How does an antibody grip a surface where charged and polar side chains lie among scattered hydrophobic ones? Burying a polar group strips away its water, so the binder must offer a partner in return. That is the problem posed by this site on Arabidopsis thaliana GNAT10, the chloroplastic GCN5-related N-acetyltransferase 10.

Target sequence: CASTESLTSLTQNNAAEIELKYLVSQHGWDVRRLNRDDEDEIRRVSLVQAEAFHIPLALFDDFFFMFFQAEVLSALLYKLKNSPPDRYACLVAEQTSETETLSSSSVVGVVDVTAQTESSVLRYFPGVEEYLYVSGLAVSKSQRRKKMASTLLKACDVLCYLWGFKLLALRAYEDDAAARNLYSNAGYSVVETDPLWTSTWIGRKRRVLMSKRFS

Starting antibody Fv: VH: EVQLVESGGGLVQPGGSLRLSCAASGFTFSDYYIHWVRQAPGKGLEWVAYISSSGSYTYYADSVKGRFTISADTSKNTAYLQMNSLRAEDTAVYYCAREWELPDAFDIWGQGTLVTVSS VL: DIQMTQSPSSLSASVGDRVTITCRASQSISSYLAWYQQKPGKAPKLLIYAASSLQSGVPSRFSGSRSGTDFTLTISSLQPEDFATYYCQQHYSTPYTFGQGTKVEIK

Backbone model:
């Protein structure tokens, strides 16, 4: 029951177009599933992800970035090839066109949604056997603070409803106040914080597990 | 300190036009969406339109689509609502409100400007 | 369009009373709901966002909750300054519809 009526044209009129129809259209953003037959789009998605998660180096950064992007692309292709369509989706955001004559907007935001059964999450939810995990939320730098990330999260809600799941989960870094506020406003609540020693051991900051239940 | 101030309301005949202004101060105008919300006398609130922070995207309620145009001038920290082909049912106090991506709510509202459409 | 049905349309209460106002969405809107307070002749004021998060500067006697498509604003101990009209608004999809309002009056 999430936002399917705000996307009512998606579900009511043409079943053959459901996979390519927009799940959410608002704030100037259209969110849909990645077109797995479009090689240029797949490469564009890998670039958006790589740019968002790359840790720049002072020297030889361009070389390391190209290597990192290649690994991101390879992981994306693997998931697209090997995942059932109702247990994995790469959602993409593009700018809404005001007219039919404008060329399609390039992808500027992405998020991955994967069905999972990890005990590190399920131990907090007795009676839940599986959930949808939200990961890889990335927005191009020029589009930050323009409601794209929240629109991508609303599309995750729609997908959760369409696939019949009752739990969404994600992890955010504890000290990333903007991300935590984004997820809190989208209805996610903190479940668990990584132990302090974990951040020291792997050289990473502590993360919080956040979740959103339906019904 | 943080303020939105509407102006431009008044009495106009049916079929007439008015332009409302929403002047912002005390915050970075380009970080926020601006919305117009109206309230007919003795009635509830009705969302009318919004404009994105860059000015490049707009959306309108069906009741005003084709007649109202929202715009912004970021150099003046001001949003505008051009109202054309006004009808008696457009009579209302018009508020502007800002929306930040977080928390997805209208946290600051102007005091409103009255538009009366009457012969 | 998502319809927001608010109840009651009005209520009378005394200072110190616990007041509950409900708002039902015609479809799921997740937690994208805000509550506003409006006093006569004044602009609305944000009280609650994301269904249950208290806006900065709002007294803790105000709280919000969600159960499915039903949302509740609660004032735990009504104060003289709380006599006003209260509106819910969904922020899930455009048009961002409001409930019809609940007027809280002095008994």

HC and LC mark the antibody's heavy and light chains, each numbered sequentially; unprefixed residues are the target's. No experiments stand behind these structures or binding outcomes; all are predictions. The starting design, our first lead, has no reliable pose.

## Mutant 1

Is LC S30Y with LC H91S affinity-enhancing, affinity-reducing or neutral? Neutral, by prediction: it fares as poorly as the start, which remains the current lead. Neither docks convincingly, so there are no contacts to interpret.

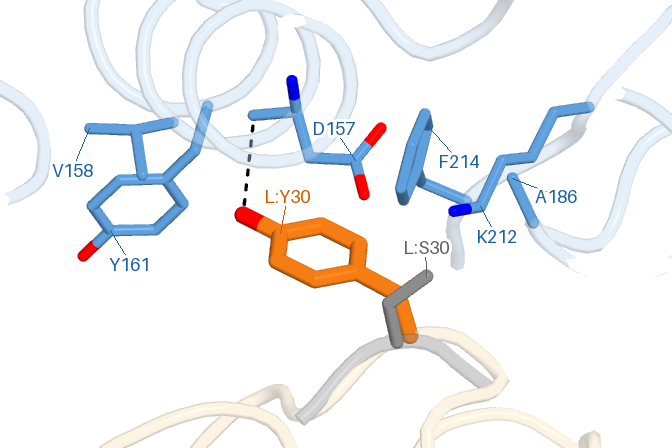
LC S30Y is shown near D157, Y161 and K212, with the old side chain gray, the new orange and target residues blue. The close-ups each come from a single predicted structure, whose polar contacts are dashed; the text counts only contacts that most of the models share.

## Mutant 2

How do HC L102M and LC H91S affect the favourability of binding? It is predicted to stay equally poor, though this mutant becomes the current lead. A flexible methionine in CDR-H3 and a small serine in CDR-L3 carry forward, still without a settled pose.

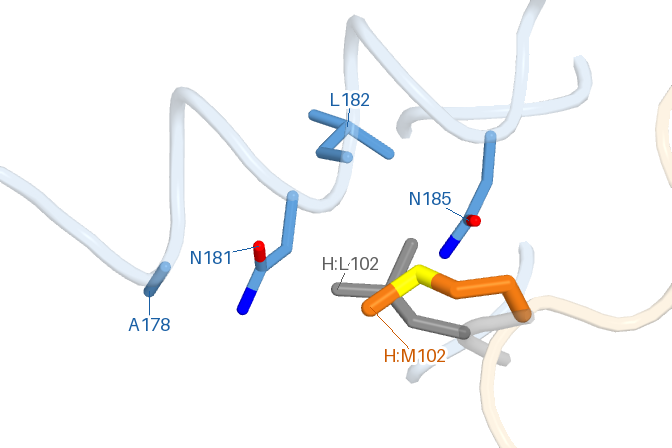
HC L102M is shown with A178, N181, L182 and N185.

## Mutant 3

Does HC M102L with LC A50Y bind more tightly or more loosely than the current lead? Neither; the prediction is just as poor. Restoring leucine and adding a ring to CDR-L2 leaves placement uncertain, and both are dropped.

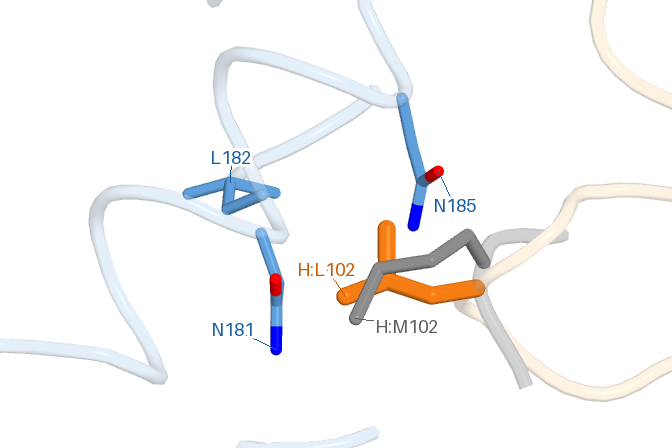
HC M102L is shown with N181, L182 and N185.

## Mutant 4

Suppose we introduce HC S52Y and HC M102L: what happens? Predicted binding stays poor. With the extra tyrosine in CDR-H2 instead, there is still no trustworthy pose, and the current lead stands.

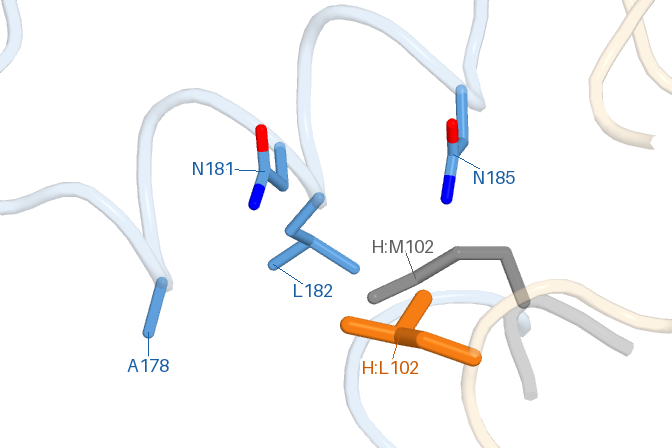
HC M102L is shown with A178, L182 and N185.

## Mutant 5

How would you classify HC D104E with LC Y92W? Strongly affinity-enhancing in the prediction, and both mutations join the current lead.

A defined interface now appears. In CDR-H3, HC E104 forms salt bridges with K147 and K154 and hydrogen-bonds to S150. In CDR-L3, LC W92 rests against K154, D157 and V158, with backbone hydrogen bonds to Q26 and K154. Glutamate's extra methylene plausibly lets it reach both lysines, while the broad indole may cover more of the helix than tyrosine can. Since they arrive together, neither earns the credit alone.

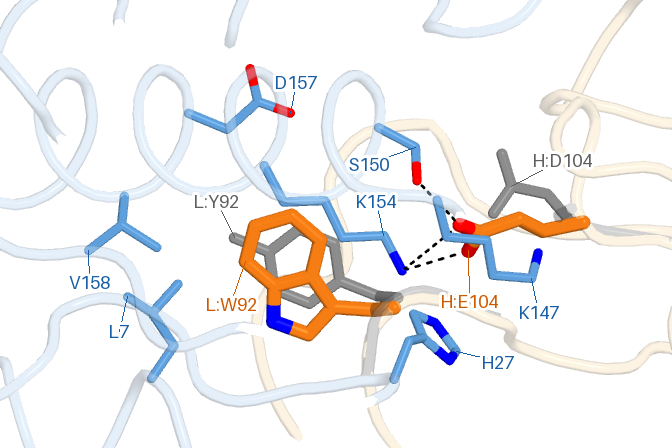
LC Y92W and HC D104E are shown with K147, S150, K154, D157 and V158.

## Mutant 6

How does favourability respond to HC E101D, HC M102L and LC A34N? It is essentially unaffected in the model, and none is kept.

The shorter HC D101 trades contact with R145 for hydrogen bonds to S150 and the K147 backbone. HC L102 lies against S150 and L182, where methionine meets S150, N185 and A186. LC position 34 makes no lasting contact either way. HC E104 loses its K147 bridge, so gains and losses may cancel.

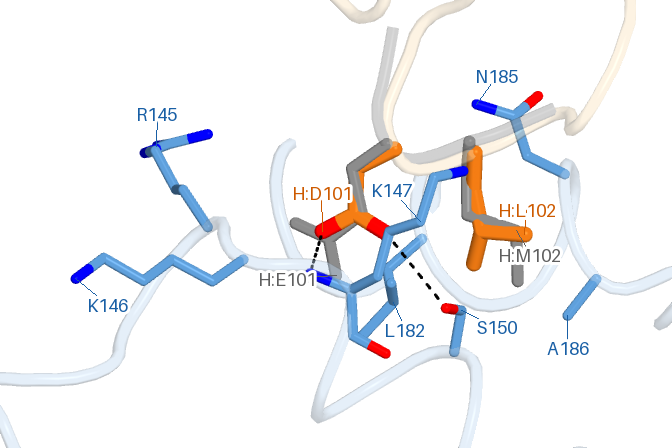
HC E101D and HC M102L are shown with R145, K147, S150 and L182.

## Mutant 7

Is binding tighter or looser with HC E101D, LC A34N and LC S53Y? It is computed to be about the same, so the current lead stays. LC Y53 reaches S184 and the Y188 backbone, which serine does not. HC D101 again shifts from R145 toward S150, however, and HC Y33, HC Y57 and HC W100 each lose a contact, perhaps offsetting that reach.

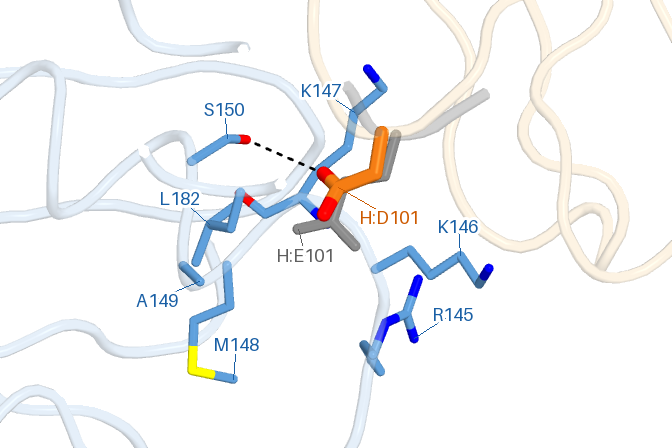
HC E101D is shown with R145, K146, K147 and S150.

## Mutant 8

What happens if we make HC Y59N and HC E101D? Predicted binding decreases, and the pair is discarded. HC D101 lets go of R145 and bonds to N185. HC position 59 holds no steady contact before or after, yet HC Y50 loses H27. Perhaps the missing ring normally braces CDR-H2.

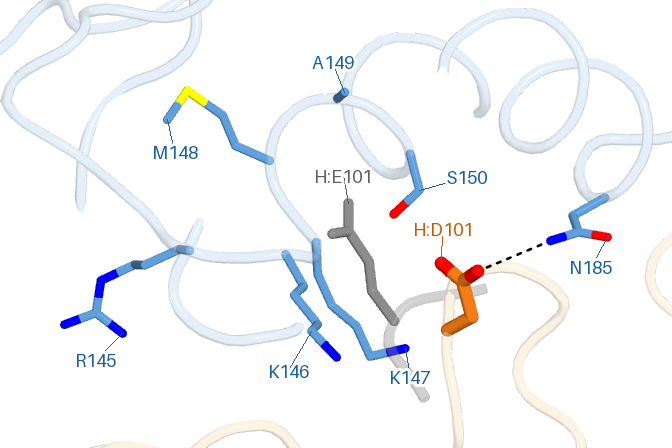
HC E101D is shown with R145, K147 and N185.

## Mutant 9

Is LC S28T enhancing, reducing or neutral? Its predicted effect is neutral, and serine stays. Threonine's added methyl in CDR-L1 preserves contact with Y161 and brings in L7, but HC E101 loses R145. Extra contact in one place need not improve the whole.

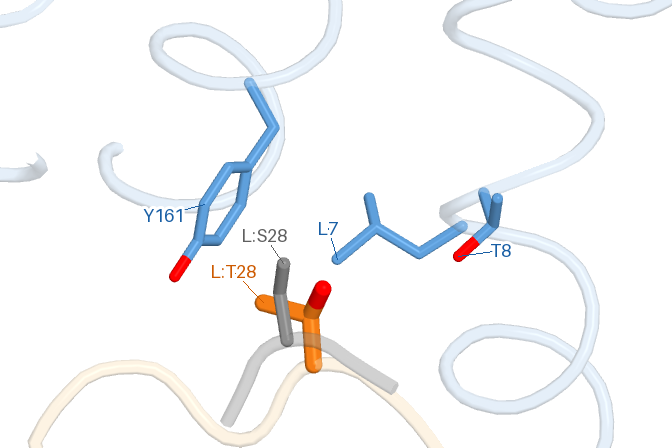
LC S28T is shown with L7, T8 and Y161.

## Mutant 10

How do HC E101D and LC A34N by themselves affect favourability? It goes up slightly in the prediction, giving a new current lead.

HC D101 stays against R145 and K147, but its side chain now bonds to the backbone of K147 instead of R145. The shorter acid may suit this loop, while LC N34, lacking steady target contact, could act indirectly. Their effects are not separated, and the benefit is small enough to vanish in mutants 6 and 7.

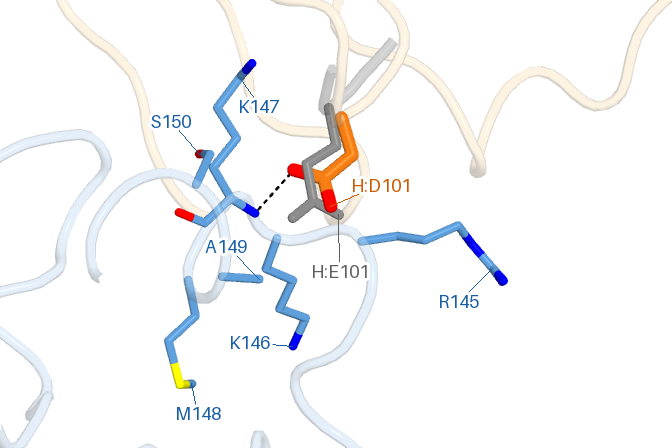
HC E101D is shown with R145, K146, K147 and S150.

## Mutant 11

Would you expect tighter or looser binding from HC Y59D, HC M102L and LC S31D? Looser, the model predicts, so none carries forward. LC S31 hydrogen-bonds to K212 and the A186 backbone, whereas aspartate only grazes G187 and K212. A carboxylate cannot replace a hydroxyl as a donor, which may matter here. HC L102 also covers less than methionine, so the cause remains ambiguous.

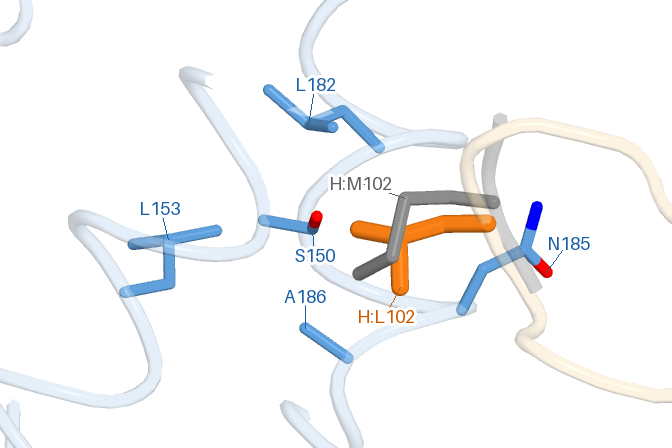
HC M102L is shown with S150, L182, N185 and A186.

## Mutant 12

Suppose we introduce HC D31E, HC Y59D and HC M102L: what follows? Predicted binding decreases slightly, and the current lead holds. Either acid at HC position 31 bridges to R145, leucine keeps most of methionine's contacts, and HC D59 stays off the target. The contacts explain little of this dip.

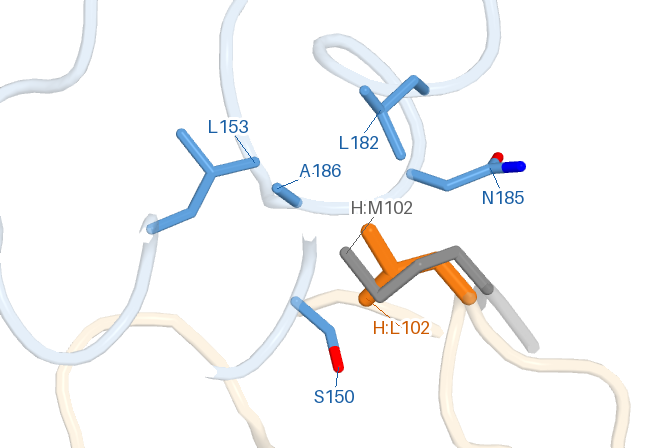
HC M102L is shown with S150, L153, L182 and A186.

## Mutant 13

How should we classify HC Y59D, HC M102L and LC Y32F together? As affinity-reducing, by computation, and they are set aside. LC F32 lies against K154 as tyrosine does, leucine retains methionine's partners, and HC D59 merely brushes A2. The losses lie elsewhere, suggesting an indirect effect: HC D31 and HC D101 release R145, and LC S28 leaves Y161.

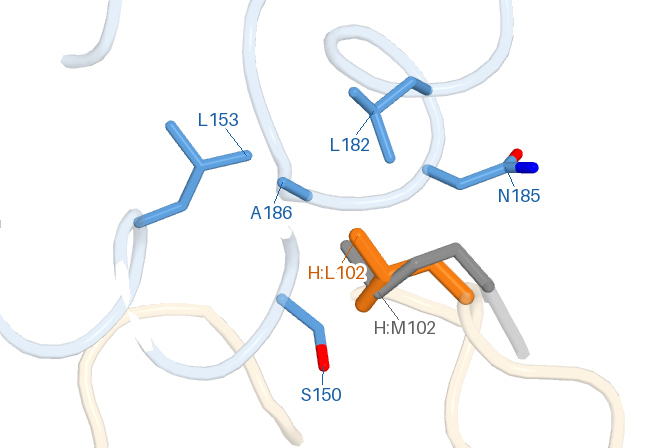
HC M102L is shown with S150, L182, N185 and A186.

## Mutant 14

What do HC M102L and LC S53Y do to favourability? It is predicted to hold about level, and neither is adopted. LC Y53 again reaches S184 and Y188, while leucine gives up A186 and HC D31 loses its R145 bridge. Leucine thus seems tolerable, which points toward its companion mutations in the preceding three mutants.

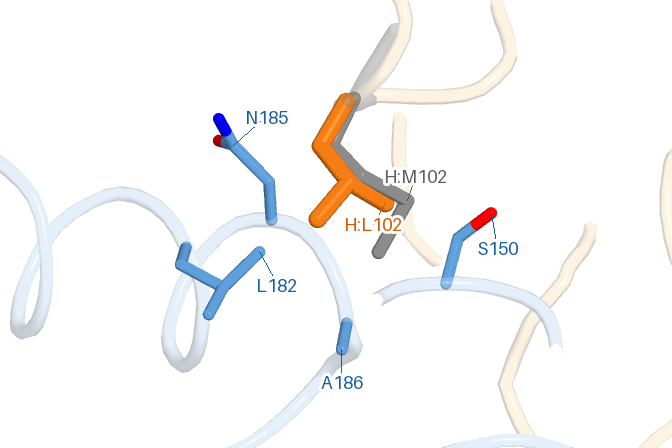
HC M102L is shown with S150, L182, N185 and A186.

## Mutant 15

Do HC Y59N, HC M102L and HC P103Y tighten or loosen binding? They loosen it in the model, leaving the current lead in place. HC Y103 keeps proline's contact with N185 and adds a backbone bond to K147, but HC L102 loses its packing and HC W100 leaves R145. Removing proline's constraint may reshape CDR-H3, although losing HC Y59 could also contribute.

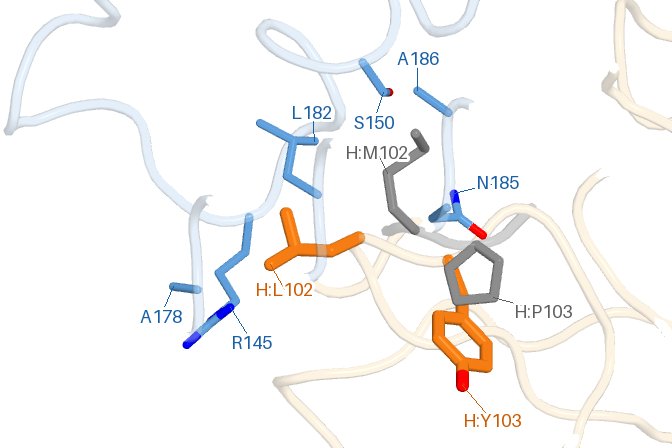
HC M102L and HC P103Y are shown with R145, S150, L182 and N185.

## What does this target want?

The best design overall is mutant 10, predicted to bind far better than the start. It carries HC E101D, HC L102M, HC D104E, LC A34N, LC H91S and LC Y92W.

Final sequence: VH: EVQLVESGGGLVQPGGSLRLSCAASGFTFSDYYIHWVRQAPGKGLEWVAYISSSGSYTYYADSVKGRFTISADTSKNTAYLQMNSLRAEDTAVYYCAREWDMPEAFDIWGQGTLVTVSS VL: DIQMTQSPSSLSASVGDRVTITCRASQSISSYLNWYQQKPGKAPKLLIYAASSLQSGVPSRFSGSRSGTDFTLTISSLQPEDFATYYCQQSWSTPYTFGQGTKVEIK

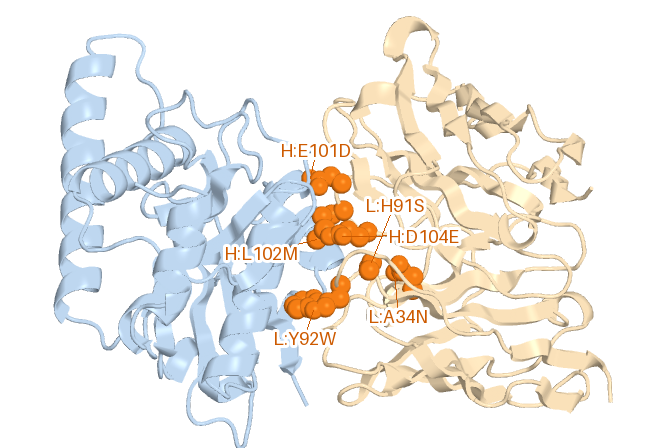
The final complex shows the target in pale blue and the binder in pale orange, with side chains that differ from the start as orange spheres.

The predictions favor acids facing the basic patch: HC E104 between K147 and K154, HC E99 at K147, HC D31 at R145, and HC D101 along the loop backbone. They favor aromatics nearby, with LC W92 and LC Y32 over K154, and HC Y50, HC Y57 and LC Y96 around H27. The large gain comes with HC E104 and LC W92 together.

HC position 102 suits a hydrophobic side chain against S150 and L182, with leucine apparently a close substitute for methionine. Small hydroxyls at LC S30 and LC S31 supply hydrogen bonds to K212.

What should be avoided? Every mutant replacing HC Y59 is predicted to bind worse, although that tyrosine has no steady target contact and is never changed alone. LC S31D, LC Y32F and HC P103Y appear only in those same mutants, so they merit caution without individual blame. On this basic surface, the predictions favor well-placed acids over simply adding negative charge.